# A nanobody against a type 11 methyltransferase

The target is a type 11 methyltransferase from Pseudomonadota, and the binder is a nanobody (VHH) of 126 residues.

Target sequence: MTTTHFSEYVEQHSSPQTIFVLGGGPSLKKHDLTPLNTPEHFVICCNQAFQLIPSAKITHHSDYAWWEQYQFRLASEFRGDFITGCGLGNSKTYPKAVTELKITPPTQWEQLFSSTMQVYGNNCGLQAMCIAHLFQPQNIVLIGFDFKTENGQSHGYATENSASIKRYESFWRMFLRDFTDFEKIKAKQWKKVFTDHPLPSIWNINPDSALSIYDRSKNLSDFL

Starting nanobody: QVQLVESGGGLVQAGGSLRLSCAASGRTSDINLMGWYRQAPGKQRELVAAINTDGFTGYGDFVKGRFTISRGNAKNTVYLQMNSLSVEDTAVYYCAAFIFPKDYDEDRRGTVKSYWGQGTQVTVSS

This is the structural model for those sequences.
């Protein structure tokens, strides 16, 4: 008899020095990520970022349609664990190799961190950052968390005209508020759940990021 | 254990067609995905085509509709129909099978267990 649940995985990897969380923003390409592609670093990849860091411990996604498209590449290219915070409202199911976390609604904020099987956030990056908190690291380092255009690009695969940029700017303002709401809820909930553990320090290593609520004073090399 | 045997490779002129076959044996009931991957000299191995137990398929971007993966009646065999071949398709083509683990065990460290054939050469001459 041996069954590993995600809660046991969290206990086994508790309190790492640093967890790196890779989003999908265009600044991701500005960094030499080669040093992170090793089992010695704790890396969580959002969506296609798994292709940059195949040795990462976790790949995370929040949309079932993404899984339908990428499962074939994940099977051959990625060696870590598959995690999702997809709110399935239909009959679709994941294979058991994918760990399904339940989304904590903002109205049920007292549930934040009450279970390792729950995640907060309506976007992949926020969910991945929330997952990083479950491990109680000293540092969380955000890479590719931009939420603005760079050289006319909103993502590595997006194009721009005035209408397209306005639509993305509206989405980005909503996402930025979601990070602020998470921080308010976290401030209320952390000490109740993790009584003797300090809050992780969160670093956004893109100084030009629109996500400005986190410290942007350090570089990737400061954490390697 | 799963064993995979490829067949159907060879030499073909540009514009021609080949059909690759892969037969799986051993503990085949656990296989979640089967498919074809290729490696050209000096390049990394890349997805060509794969199919899951529900019949969903995935293709590499370079395929552009030229190749079709299908499954045999016995479900342990997959076929790759390759049409409109060009010199850039010259590579060793590997059959692969993937099992998504149901539970943790000490013999597995990741999420997916993979099995690979020895490969079959496809050479496209101009």

The site on the target combines helical residues (H5, W67, E68, Q71, F72, R73, A75 and S76), strand residues (D81 and F82) and loop residues (G80, P95, K96 and A97). Numbering runs sequentially along each chain and follows no antibody scheme. All structures and binding effects here are computed predictions, not laboratory measurements.

Each trial edits the running best, initially the starting nanobody, and is compared with it.

## The CDR3 loop

Trial 1, F100L, is predicted to be damaging, and the starting design stays. The edit replaces an aromatic ring in CDR3 with a smaller, aliphatic side chain. Neither version can be placed reliably on the target, so contacts cannot explain the difference.

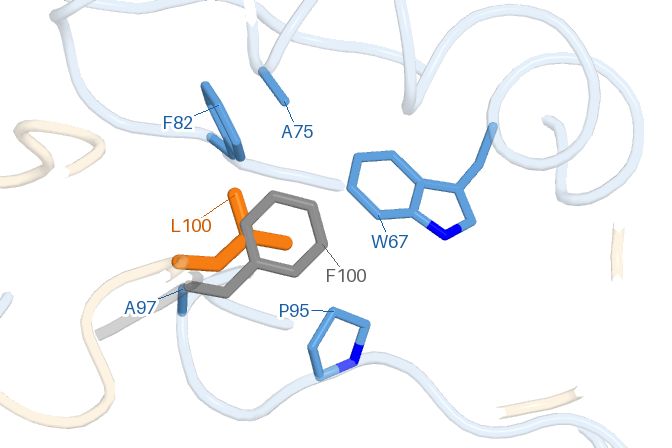
F100L is shown with the old side chain in gray, the new one in orange, and target W67, A75, F82, P95 and A97 in blue. Throughout, dashed lines are the polar contacts of just the one model drawn; the text counts only contacts that most of the models share.

In trial 2, R109E, the modelled interface improves, and the variant becomes the running best. The nanobody now takes a defined position on the target, although its E109 makes no lasting contact there. Swapping a positive charge for a negative one may affect loop shape or longer-range electrostatics, but that is an inference.

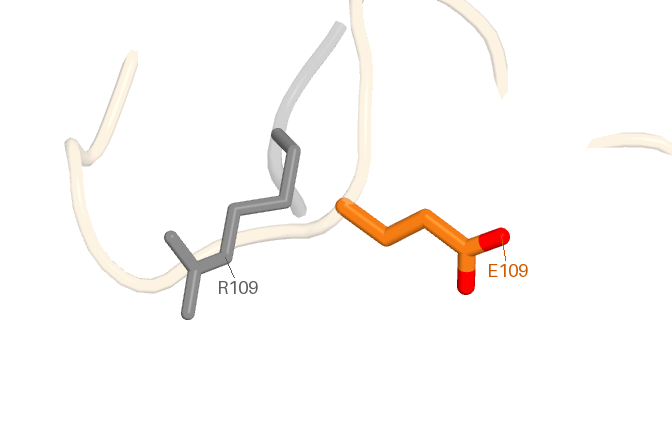
R109E is shown with the old binder laid onto the new pose and no target residue close enough to draw.

## CDR1 and CDR3

Trial 3, L33I, is expected to give a stronger binder and is carried forward. Both leucine and isoleucine at this CDR1 position rest against target Q71 and F72. Elsewhere, binder T111 loses its hydrogen bond to the backbone of target G80 and its packing against target F82. Isoleucine branches closer to the backbone and may fit the helix surface better, though the contacts alone do not account for the gain.

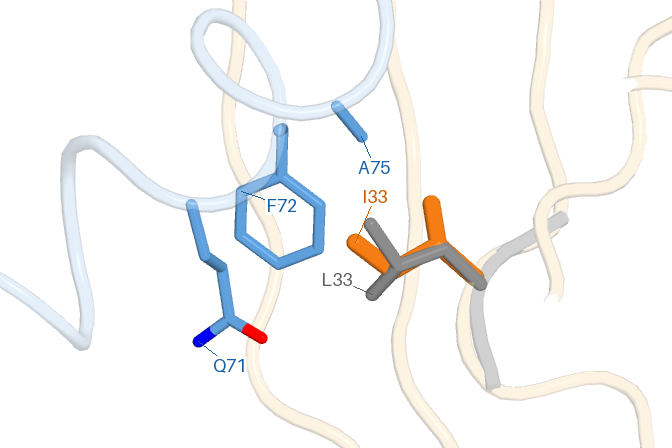
L33I is shown beside target Q71, F72 and A75.

Trial 4, R108K, is predicted to be tolerated, with essentially no change, so the running best keeps R108. Both side chains are positive, and neither engages the target steadily from this part of CDR3. Binder W116 gains contact with target S76, without a net benefit.

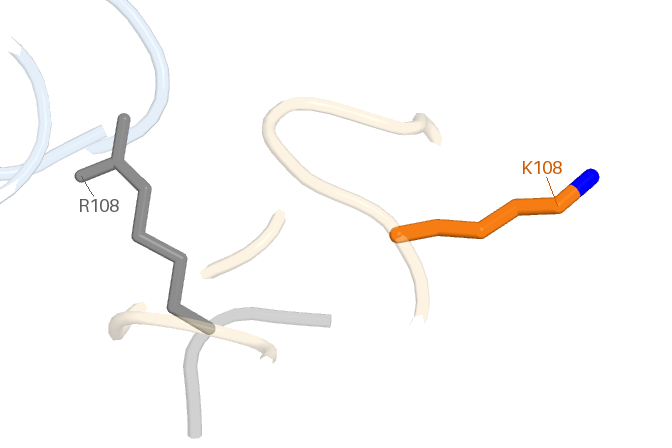
R108K is shown with the old binder superimposed on the new pose and no target residue within drawing distance.

With F100S in trial 5, the modelled interface deteriorates sharply, and the edit is dropped. In the running best, binder F100 lies against target W67, A75, F82, P95 and A97, a largely hydrophobic patch. With serine, the nanobody has no dependable placement. A small polar side chain probably cannot replace the nonpolar surface that the ring supplies.

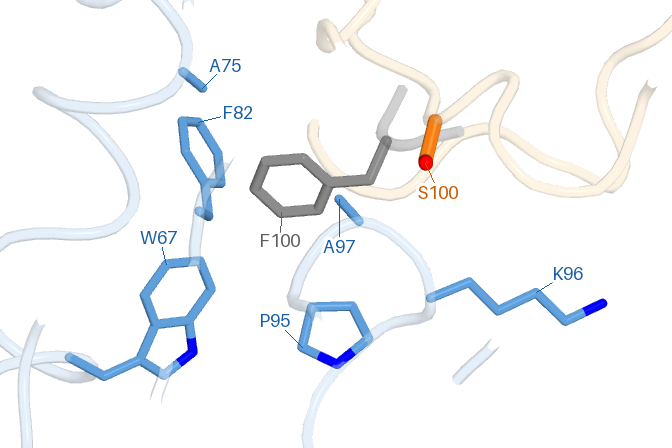
F100S is shown among target W67, A75, F82, P95, K96 and A97.

## CDR2 and the target helix around F72

Trial 6, A50W+I51F, is expected to give a much weaker binder and is set aside. Beforehand, binder A50 sits against target F72, while binder I51 only grazes it. Afterwards, the binding arrangement is uncertain. The added aromatic bulk may crowd the interface or disturb CDR2, but neither edit can be blamed separately.

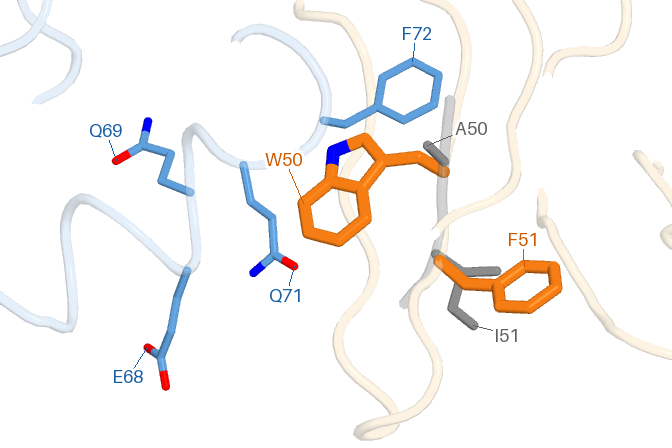
A50W+I51F is shown with target E68, Q69, Q71 and F72.

In trial 7, A50Y, the modelled interaction gets weaker, so A50 stays. Tyrosine keeps the contact with target F72 and adds hydrogen bonding to the backbone of target E68 and Q69, but the nanobody shifts. Binder Y37 trades its hydrogen bond to the backbone of target F72 for packing on that residue and hydrogen bonds to target S76 and E77. Binder N52 loses its contact with target F72. A small residue at position 50 seems to let the helix settle in a way that the new bonds do not make up for.

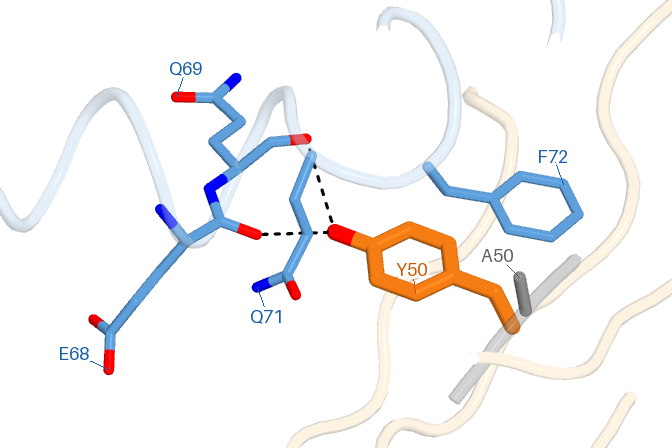
A50Y is shown next to target E68, Q69, Q71 and F72.

Trial 8, F56L, is predicted to be advantageous and joins the running best. This CDR2 residue leans on target E68 both before and after the edit, so no change of partner explains the result. The smaller, more flexible leucine may sit more comfortably along the glutamate's carbon chain than a rigid ring does.

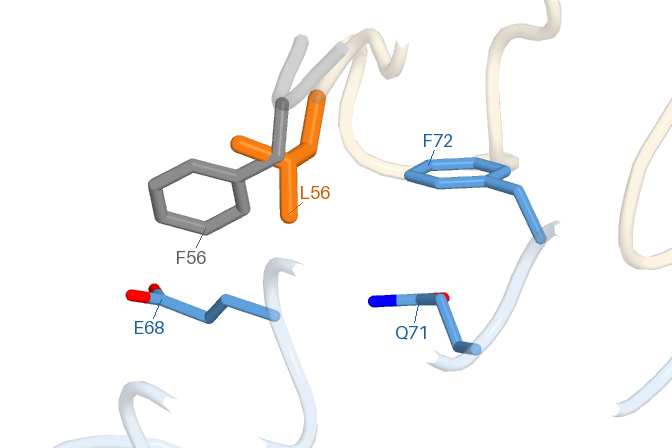
F56L is shown near target E68, Q71 and F72.

## CDR3, the patch around target F82, and the CDR2 edge

Trial 9, V112I, leaves the modelled interaction about as strong as before and is not retained. Either CDR3 side chain meets target A75 and F82, while binder F100 loses contact with target F82 in the variant. The patch appears to accept an extra carbon without rewarding it.

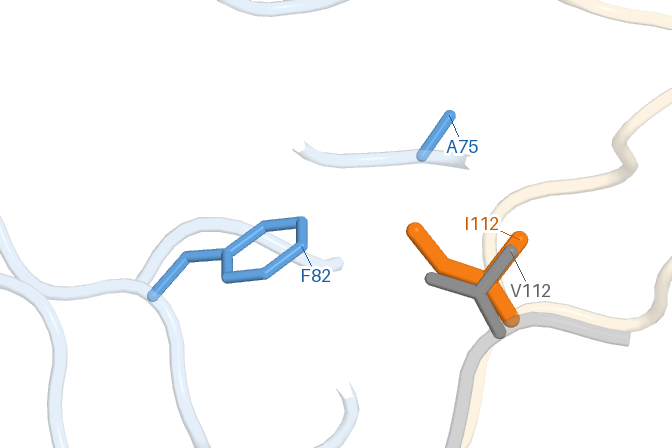
V112I is shown against target A75 and F82.

Trial 10, T57A+D103T, is predicted to be tolerated but brings no gain, so the running best stands. Binder position 57 in CDR2 only brushes target F72, whether it is threonine or alanine. In CDR3, D103 has a marginal contact with target K96, and T103 has no consistent partner. Such slight involvement fits the neutral outcome.

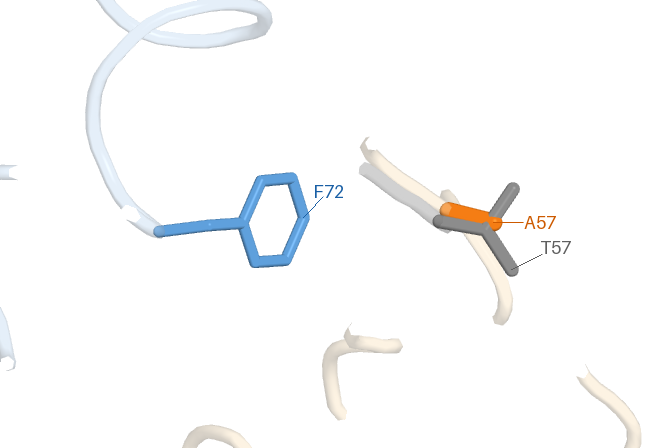
T57A is shown with target F72.

Trial 11, F100T, is predicted to be severely damaging and is discarded. Threonine touches target K96 and A97, giving up the ring's contacts with target W67, A75, F82 and P95. A new hydrogen bond from the backbone of binder E109 to target H5 does not compensate. As with serine, a short polar side chain appears unable to cover the hydrophobic patch.

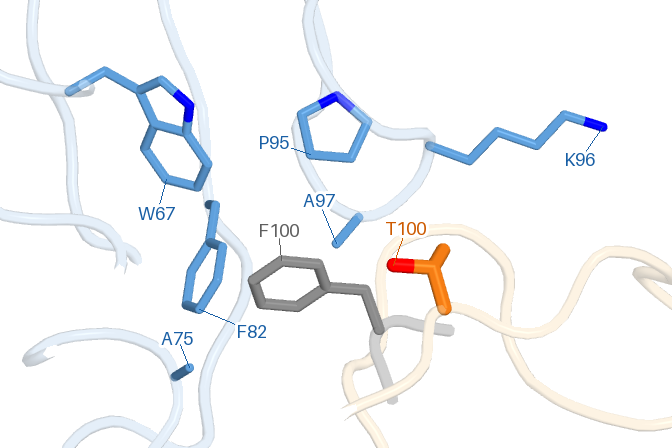
F100T is shown with target W67, A75, F82, P95, K96 and A97.

In trial 12, F100L+P101N, the modelled interaction gets stronger, and both edits are carried forward. Binder L100 keeps contact with target W67, P95 and A97, loses A75 and F82, and forms backbone-to-backbone hydrogen bonds with target K96 and A97. Binder P101 only skims K96 and A97, whereas N101 rests on target P95 and hydrogen-bonds to the backbone of K96.

Replacing proline frees the backbone, which may let CDR3 align with the target loop while leucine preserves hydrophobic packing. F100L alone is predicted to be damaging in trial 1, but that background also differs at other positions. The gain therefore belongs to the pair, and leucine's value seems to depend on context.

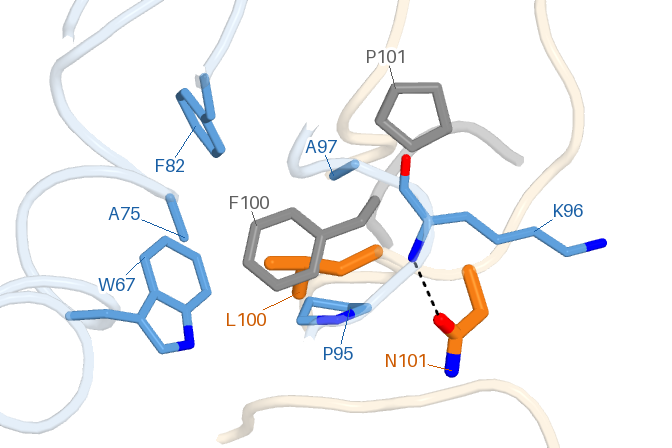
F100L+P101N is shown among target W67, A75, F82, P95, K96 and A97.

With L100G+V112K in trial 13, the modelled interface deteriorates greatly, and neither edit is kept. Binder G100 retains the backbone bonds to target K96 and A97 but loses leucine's packing. Binder K112 finds no stable partner, whereas valine contacts target F82. The nanobody shifts: its N32 meets target P95 and its K113 hydrogen-bonds to the backbone of target G80, while its T111 and W116 leave target A97 and S76, respectively. Backbone pairing seems insufficient without nonpolar packing, although each edit's share is unknown.

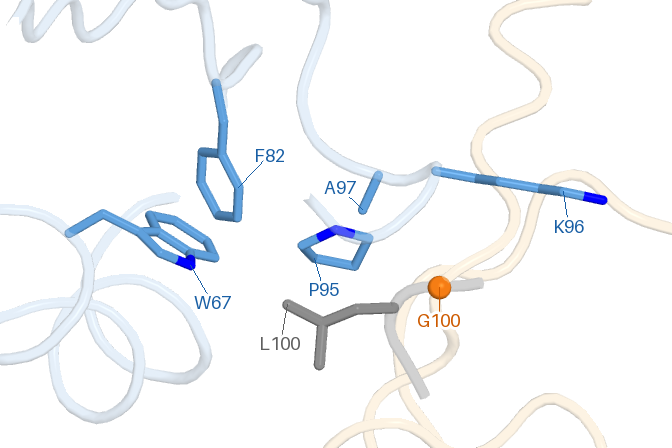
L100G is shown with target W67, F82, P95, K96 and A97.

## CDR2 and the framework near target R73

Trial 14, G58M, is expected to give a weaker binder, so G58 stays. Glycine scarcely reaches target F72, whereas methionine lies against both F72 and R73, and binder V112 gains contact with target A75. In the binder framework, however, Y37 loses its hydrogen bond to the backbone of target F72, L47 loses its packing on F72, and D61 loses its salt bridge with target R73. The long side chain probably displaces interactions worth more than those it adds.

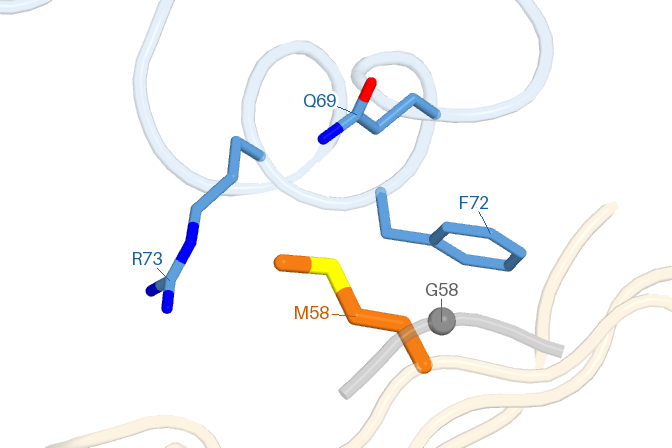
G58M is shown beside target Q69, F72 and R73.

## The whole interface

The overall best is the design from trial 12, carrying L33I+F56L+F100L+P101N+R109E. It is expected to be a much stronger binder than the start, and its interface is predicted with confidence.

Final nanobody: QVQLVESGGGLVQAGGSLRLSCAASGRTSDINIMGWYRQAPGKQRELVAAINTDGLTGYGDFVKGRFTISRGNAKNTVYLQMNSLSVEDTAVYYCAAFILNKDYDEDREGTVKSYWGQGTQVTVSS

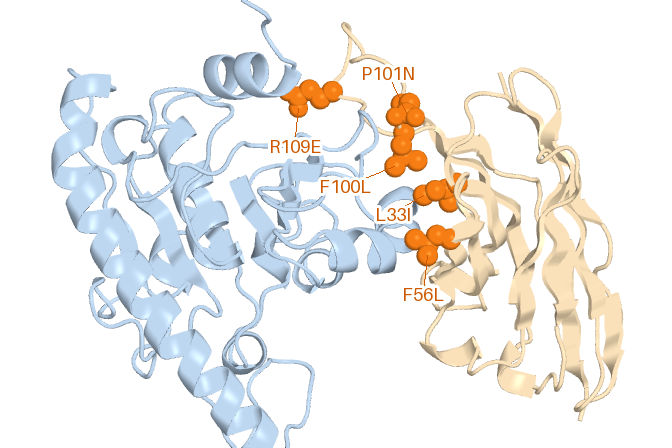
The final complex is shown with the target in pale blue, the binder in pale orange, and the side chains that differ from the start as orange spheres.

Along the target helix, the predictions favor surrounding F72 with small or medium nonpolar side chains, here binder I33, L47 and A50. They also prefer leucine to phenylalanine at binder position 56, against target E68. Polar contacts complete this face: binder Y37 hydrogen-bonds to the backbone of target F72, binder N52 bonds to target Q71, and the binder's Y59 backbone and acidic D61 hold target R73. The binder's aromatic F98 and W116 cover target S76.

In CDR3, the predictions favor a sizeable hydrophobic residue at position 100 against target W67, P95 and A97. The best combination tried is L100 with N101, which also bonds to the target loop's backbone. Around it, binder V112 meets target F82, T111 meets target A97, Y104 meets target H5, and D103 forms a salt bridge with target K96. Glutamate is preferred to arginine at binder position 109, despite lacking a steady contact.

The predictions disfavor small or polar residues at binder position 100, stripping the nonpolar side chains from 100 and 112 together, and bulk at 50 or 58, where new contacts can come at the expense of the framework's hold on the helix.